Side-chain changes in a minibinder against aspartate kinase

The target is a bacterial aspartate kinase, or possibly one domain of it: MSFGEKIKVGGIMAHSGLASISVHSVSKRDDNIGIILHSLGKKNINLEFIVHHLNINGNGDLTFCIDKNKLELALGVIEEVKSLIEIEEISYHPEVAILSVFGPHFREKPLISGLMFNALGKAGIHILAISTSISSCSCLININQMEEAIKALYNVFEAPPLTNFIR

The starting design is a 64-residue minibinder: SEAQEMIAEAEEAIENIEELTREEFEAGIERWYEVAVETEDEDERAELFRLMERVASLFALLNQ

The two are predicted to dock like this:
Amino acid sequence: MSFGEKIKVGGIMAHSGLASISVHSVSKRDDNIGIILHSLGKKNINLEFIVHHLNINGNGDLTFCIDKNKLELALGVIEEVKSLIEIEEISYHPEVAILSVFGPHFREKPLISGLMFNALGKAGIHILAISTSISSCSCLININQMEEAIKALYNVFEAPPLTNFIR
Amino acid sequence: SEAQEMIAEAEEAIENIEELTREEFEAGIERWYEVAVETEDEDERAELFRLMERVASLFALLNQ
Repeated sequence: MSFGEKIKVGGIMAHSGLASISVHSVSKRDDNIGIILHSLGKKNINLEFIVHHLNINGNGDLTFCIDKNKLELALGVIEEVKSLIEIEEISYHPEVAILSVFGPHFREKPLISGLMFNALGKAGIHILAISTSISSCSCLININQMEEAIKALYNVFEAPPLTNFIR
Repeated sequence: SEAQEMIAEAEEAIENIEELTREEFEAGIERWYEVAVETEDEDERAELFRLMERVASLFALLNQ
């Protein structure tokens, strides 16, 4: 294990003030995800951290985050949508944070995600969901572990100081 | 500022996400990242990163 050397990344972001909602067993029909997104948009509910996982049987789970103060409104919207599409279950976490590491595109992505989740795992952080993209690696965590998780990332990554999304 | 221009560009990409091609998506992310890492204003840099994550999440959802 290398000591004293940190991997440089473009930034580390923590976004709090969020709740998460998971919609279970949304079928792969193209219009079901669209119906959910459209219905939430009509209520001016902005979505953060949107992931969808399809099961072998063609159903899957959609997970996303919203302003925690809009949780009851969002749950009501999804309950109404149940009359239009098949949904087995709706679950939520009332206080979560998104923790992200931003790095160079493509060639740095596997290294960044591996280091990130190894550091979080060693720190005992319970990861609720993971999303990766071309230039970022993000996870959803319970708000009460946010400070420990941020510290764990700065032990592995060199990045500008964390600020500004926590409001 | 250049950061504000990229923020507006990313917001427009979100509004037109269903018409965004893979090439446009990848070029946008690269451009937004390059500006974000050079942005000294912490609020603007953070907003760029947040928008990049949001564009990527929506693009992945709609193009799987």

All structures and changes in binding described here are computed predictions, not measurements.

The first candidate makes two changes in the binder's third helix, F49→T and L61→M. In the starting design, which serves as the parent, F49 rests against target F102, and L61 against target I33, L37 and H52. The candidate is predicted to bind worse and is set aside. It cannot be placed reliably on the target, so its contacts are unknown. Trading an aromatic ring for a small polar side chain may cost hydrophobic packing, but either change could be responsible.

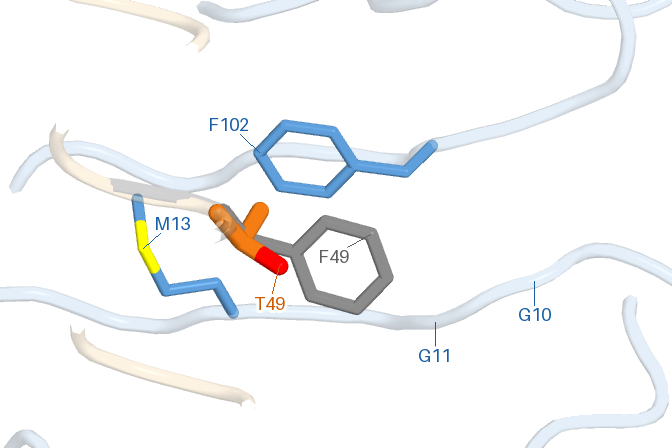
F49→T is overlaid on the parent's pose near target G10, G11, M13 and F102, with the old side chain gray, the new one orange and target residues blue. Dashes in these pictures mark polar contacts in a single prediction; the description keeps to bonds found in a majority of the models.

A46→K, also in helix 3, replaces an alanine that lies against target F165. Predicted binding is much weaker, and the alanine stays. No dependable bound structure emerges, but a long, charged lysine is plausibly hard to fit where a methyl group meets an aromatic ring.

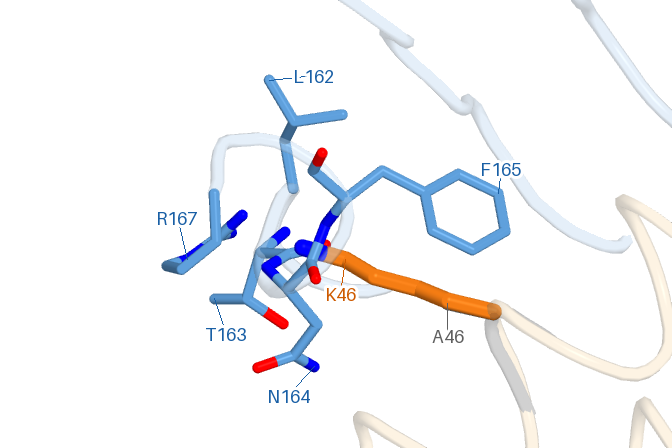
A46→K is overlaid on the parent's pose beside target T163, N164, F165 and R167.

The next candidate combines E30→I, F49→Y and Q64→H. E30, in helix 2, only grazes target H105, F49 contacts target F102, and the terminal Q64 hydrogen bonds to target H52. This combination comes out far behind in the prediction and is dropped. Its placement is uncertain, so contacts cannot explain the loss.

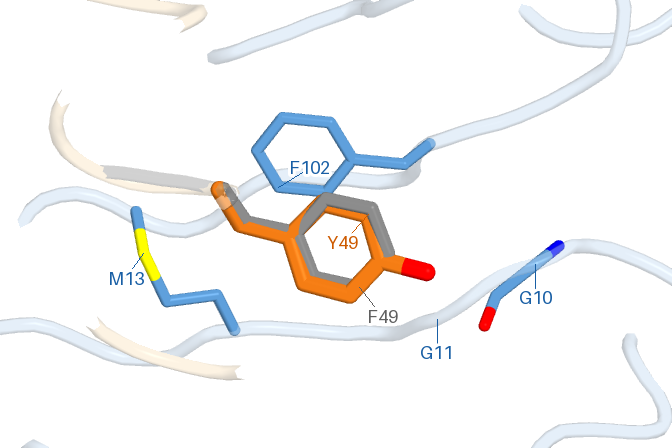
F49→Y is superimposed on the parent's pose near target G10, G11, M13 and F102.

E42→R and F49→H alter a helix 3 glutamate that hydrogen bonds to target T163 and, again, the ring against target F102. The pair is predicted to impair binding, leaving the parent in place. The modelled complex is too uncertain to interpret, and either the charge reversal or the smaller, more polar ring could be at fault.

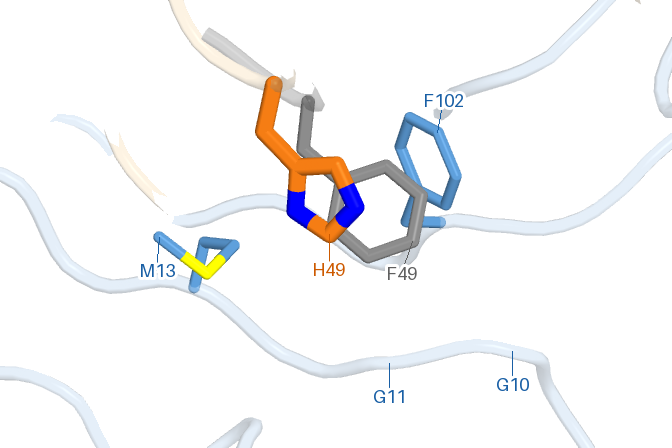
F49→H is shown with target G10, G11, M13 and F102.

Now take F25→Y, Y33→F and E47→Q. In helix 2, F25 leans on target I134 and Y33 covers target G10, F102, G103 and P104, while E47 in helix 3 just brushes target F165. The candidate is predicted to bind much better and becomes the parent. F33 keeps the same neighbours, Y25 only skims target S133 and I134, and Q47 remains peripheral. The new contacts appear at the unchanged binder E53, which meets target F102 and hydrogen bonds to target S136 and S138. The binder may be seating better overall, though no single change can take the credit.

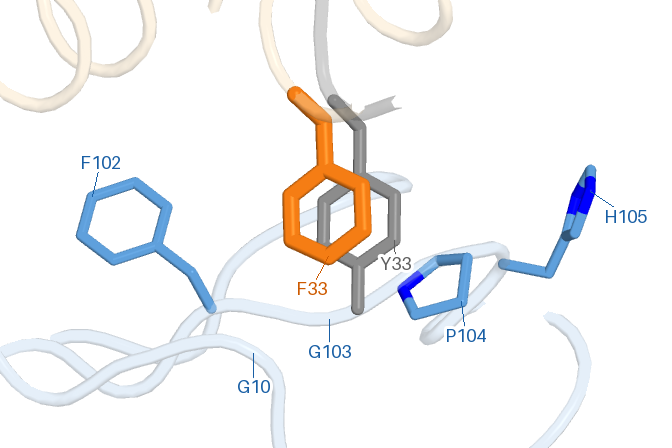
Y33→F is shown with target G10, F102, G103, P104 and H105.

F49→M comes on its own. In the new parent, this ring sits among target M13, F102 and T163. Predicted binding is far weaker, so phenylalanine is retained. Methionine reaches the same residues, but binder E53, R54 and L61 lose their packing against target F102, N46 and L37, respectively. Hydrophobicity alone seems insufficient here: a flat, rigid ring probably supports helix 3 in a way that a flexible chain cannot.

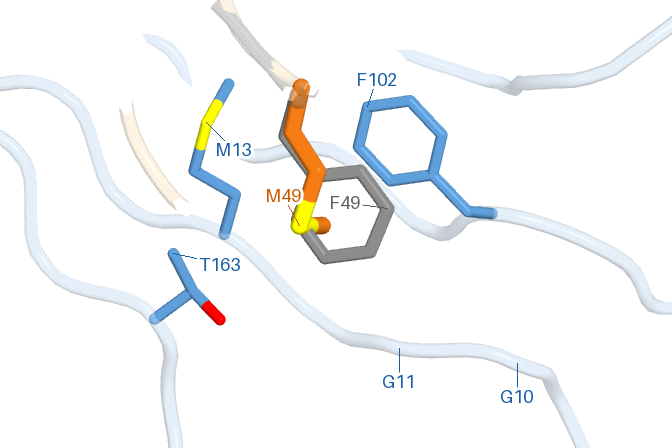
F49→M is shown among target G10, G11, M13, F102 and T163.

F49→V and E53→N change that same ring along with the glutamate that touches target F102 and hydrogen bonds to target S136 and S138. The candidate comes out far behind in the prediction and is discarded. V49 no longer reaches target T163, N53 keeps only the bond to target S136, and binder M52 loses target F102. The shorter side chains probably leave the surface around F102 poorly covered.

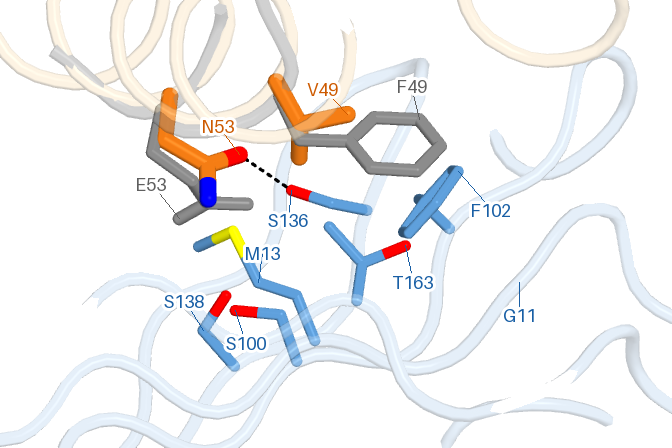
F49→V and E53→N are shown with target M13, F102, S136, S138 and T163.

E42→S is paired with L61→Y. E42 has no lasting contact in this parent, whereas L61 nestles against target I33, L37 and H52. These changes are predicted to impair binding severely, and neither is kept. There is no trustworthy structure to inspect. Tyrosine may be too bulky or polar for the leucine's site, but its effect cannot be separated from that of the serine.

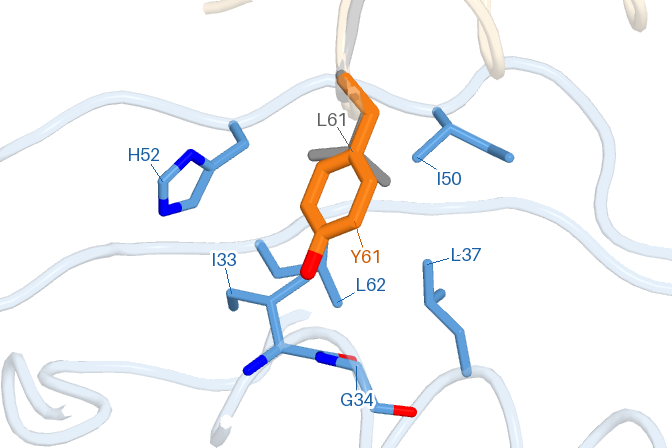
L61→Y is overlaid on the parent's pose near target I33, L37, I50 and H52.

A60→N changes an alanine near the end of helix 3 that makes no consistent contact with the target. Predicted binding is stronger, and this candidate is the new parent. N60 hydrogen bonds to the backbone of target T132, while the neighbouring binder L61 exchanges target L37 for I50. The amide likely helps by reaching a polar partner unavailable to alanine. The gain comes even though binder E53 slips off target F102 and binder R50 approaches the similarly charged target R167.

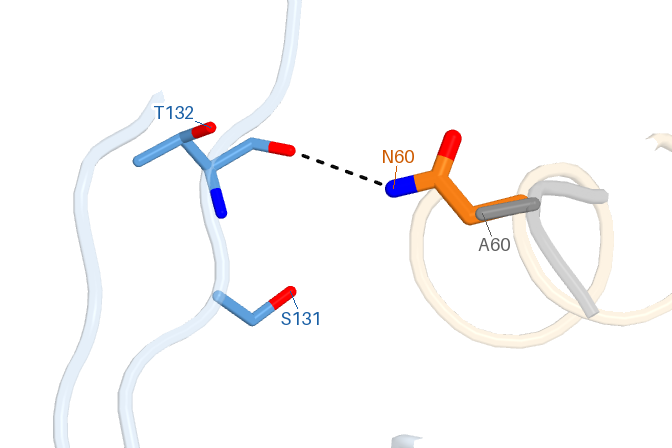
A60→N is shown beside target S131 and T132.

Next come I29→Q and R50→Y. I29, in helix 2, touches target I134. R50, in helix 3, lies against target H15 and F165 and forms a salt bridge with target E48, but also sits near target R167. The pair is predicted to improve binding and is carried forward. Q29 keeps the I134 contact and adds a hydrogen bond to target S135. Y50 rests on target H15, E48 and F165 and hydrogen bonds to E48, while binder R54 gains a bond to target N46. Tyrosine plausibly satisfies E48 without repelling R167, although the glutamine may contribute as well.

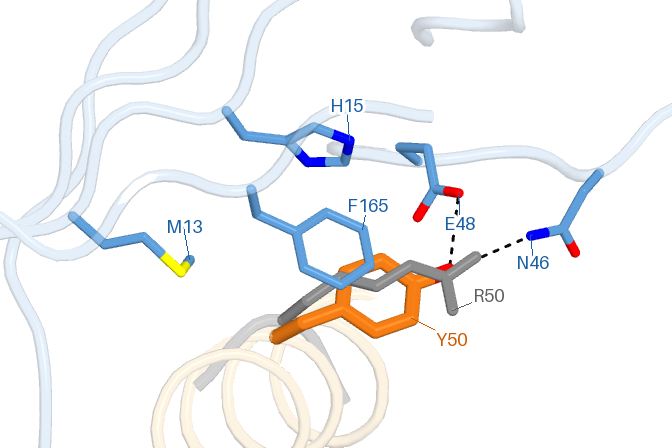
R50→Y is shown with target M13, H15, N46, E48 and F165.

Y25→L and E26→D are neighbours in helix 2. Y25 lightly touches target S133 and I134, and E26 lies on I134 while forming a salt bridge with target R107. This candidate is predicted to bind much worse, and the parent stands. L25 has no stable partner, and D26 keeps I134 but loses the salt bridge, probably because aspartate is one methylene shorter. Hydrogen bonds from binder Q29 to target S135 and from binder E53 to target S136 also disappear, suggesting a looser hold on this target loop.

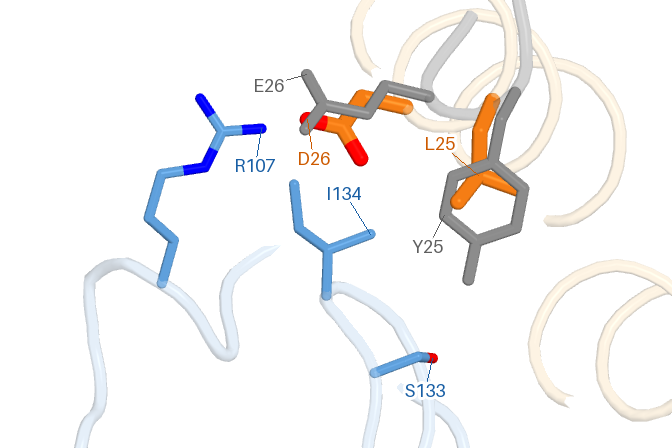
Y25→L and E26→D are shown with target R107, S133 and I134.

Another candidate carries E26→L, F49→L and Y50→H. In the parent, E26 engages target R107 and I134, F49 contacts target G11, M13, F102 and T163, and Y50 spans target H15, E48 and F165. The candidate comes out behind in the prediction and is not kept. Each replacement preserves only part of the old role: L26 loses the salt bridge, L49 loses target G11, and H50 loses target H15 while still bonding to E48. These small losses may add up.

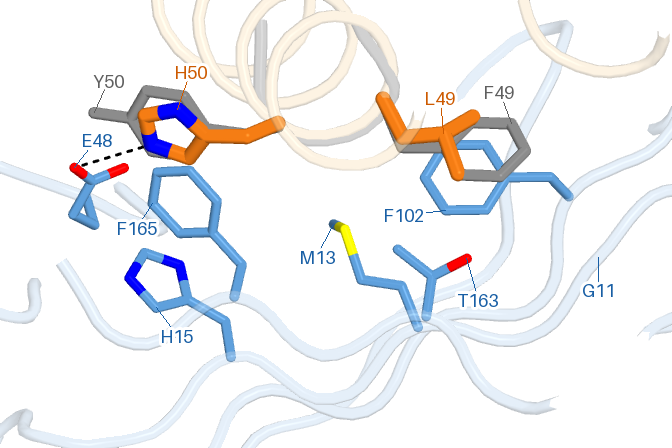
F49→L and Y50→H are shown with target G11, M13, H15, E48, F102 and F165.

F33→Y restores the starting residue at a position where the phenylalanine covers target G10, F102, G103 and P104. Alongside it, E53→V removes the glutamate that touches target F102 and bonds to target S136 and S138. The candidate comes out ahead in the prediction and becomes the parent. Y33 keeps the same contacts, and V53 settles against the target's own F49 and F102. Elsewhere, binder E30 gains target I134, binder S57 gains target F49, and binder R54 bonds to the backbone of target L47. The glutamate's hydrogen bonds thus appear dispensable, perhaps because a compact nonpolar side chain suits these aromatic neighbours, though valine is not tested alone.

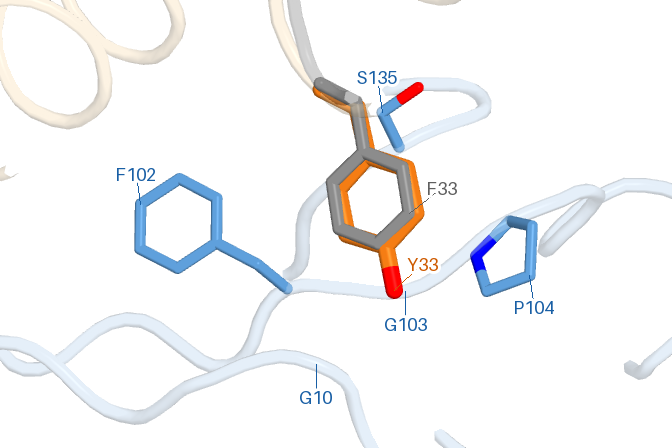
F33→Y is shown with target G10, F102, G103, P104 and S135.

Y25→I and A56→S involve residues with only glancing contacts, Y25 with target S133, and A56 in helix 3 with target S131 and S133. Predicted binding is much weaker, so both are rejected. I25 meets target I134, and S56 hydrogen bonds along the target loop from S133 to S135. However, the binder shifts, pulling its E26 and E30 off target I134 and its Y33 off target F102. The new bonds apparently do not repay the disturbed packing.

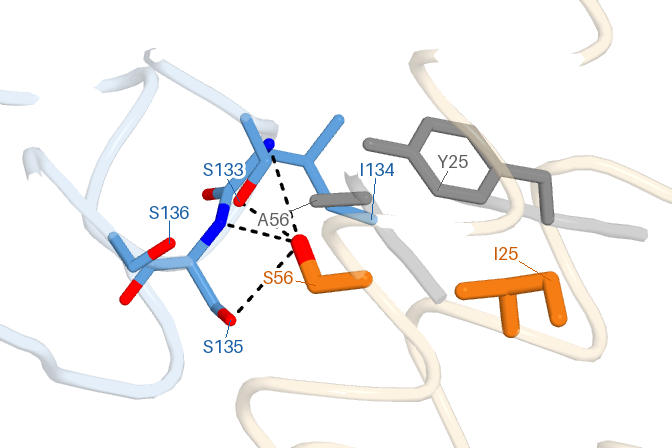
Y25→I and A56→S are shown beside target S133, I134, S135 and S136.

Q47→E and S57→T both lie in helix 3. Q47 scarcely reaches target F165, while S57 contacts target F49 and I50 and hydrogen bonds to the I50 backbone. Predicted binding is essentially unchanged, and the parent is retained. E47 forms a salt bridge with target R167, and T57 reproduces the serine's contacts. Binder V53, L58 and L61 lose packing against target F49, I50 and I33, respectively, which may offset the new charge pair.

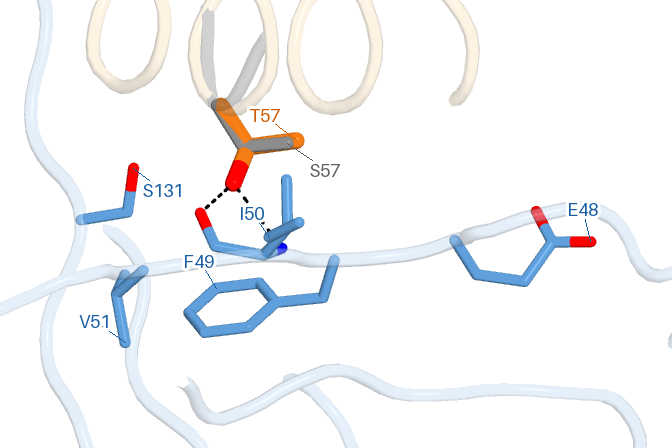
S57→T is shown with target E48, F49, I50, V51 and S131.

A46→G, S57→D and N60→A are spread along helix 3. A46 grazes target M13 and T163 to F165, S57 sits against target F49 and I50, bonding to the latter's backbone, and N60 bonds to the backbone of target T132. Together they are predicted to impair binding greatly, and none is adopted. G46 remains marginal, D57 trades the serine's contacts for hydrogen bonds to target S131 and the target F49 backbone, and A60 loses the T132 bond. Undoing the earlier gain at position 60 probably hurts, as may burying a charge and putting glycine in a helix.

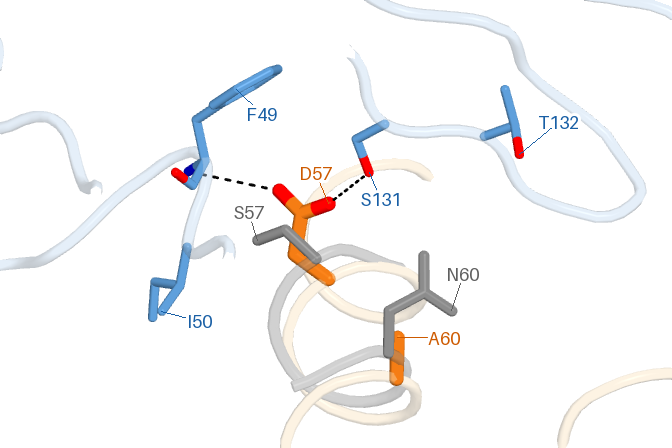
S57→D and N60→A are shown with target F49, I50, S131 and T132.

The best design overall carries F25→Y, I29→Q, E47→Q, R50→Y, E53→V and A60→N, with position 33 back at tyrosine. It is predicted to bind far better than the starting design, and its interface is modelled with confidence.

Its sequence is: SEAQEMIAEAEEAIENIEELTREEYEAGQERWYEVAVETEDEDERAQLFYLMVRVASLFNLLNQ

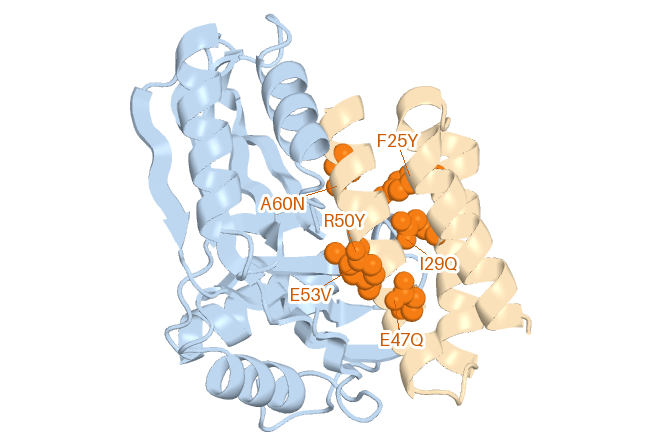
The whole final complex is shown with the target pale blue, the binder pale orange and the side chains that differ from the start as orange spheres.

Against this target, the predictions favor a nonpolar centre around target F102, built from phenylalanine at binder position 49, either tyrosine or phenylalanine at 33, and binder M52 and V53. Every candidate that replaces binder F49 falls behind, although only methionine is tested alone. Further along helix 3, binder L58 and L61 cover target I50, with L61 also reaching target I33.

Around that centre, the predictions favor polar side chains of suitable reach. Binder N60, bonding to the target T132 backbone, has the most direct support. Combined changes also point to binder E26 for target R107, binder Q29 for target I134 and S135, binder Y50 for target H15, E48 and F165, and a small hydroxyl side chain at binder position 57 for the target I50 backbone. The predictions argue against lysine at binder position 46 and, less directly, against aspartate at 26 or 57, aliphatic replacements for the ring at 25, and methionine or tyrosine at 61. They also disfavor adding hydrogen bonds at the expense of established packing.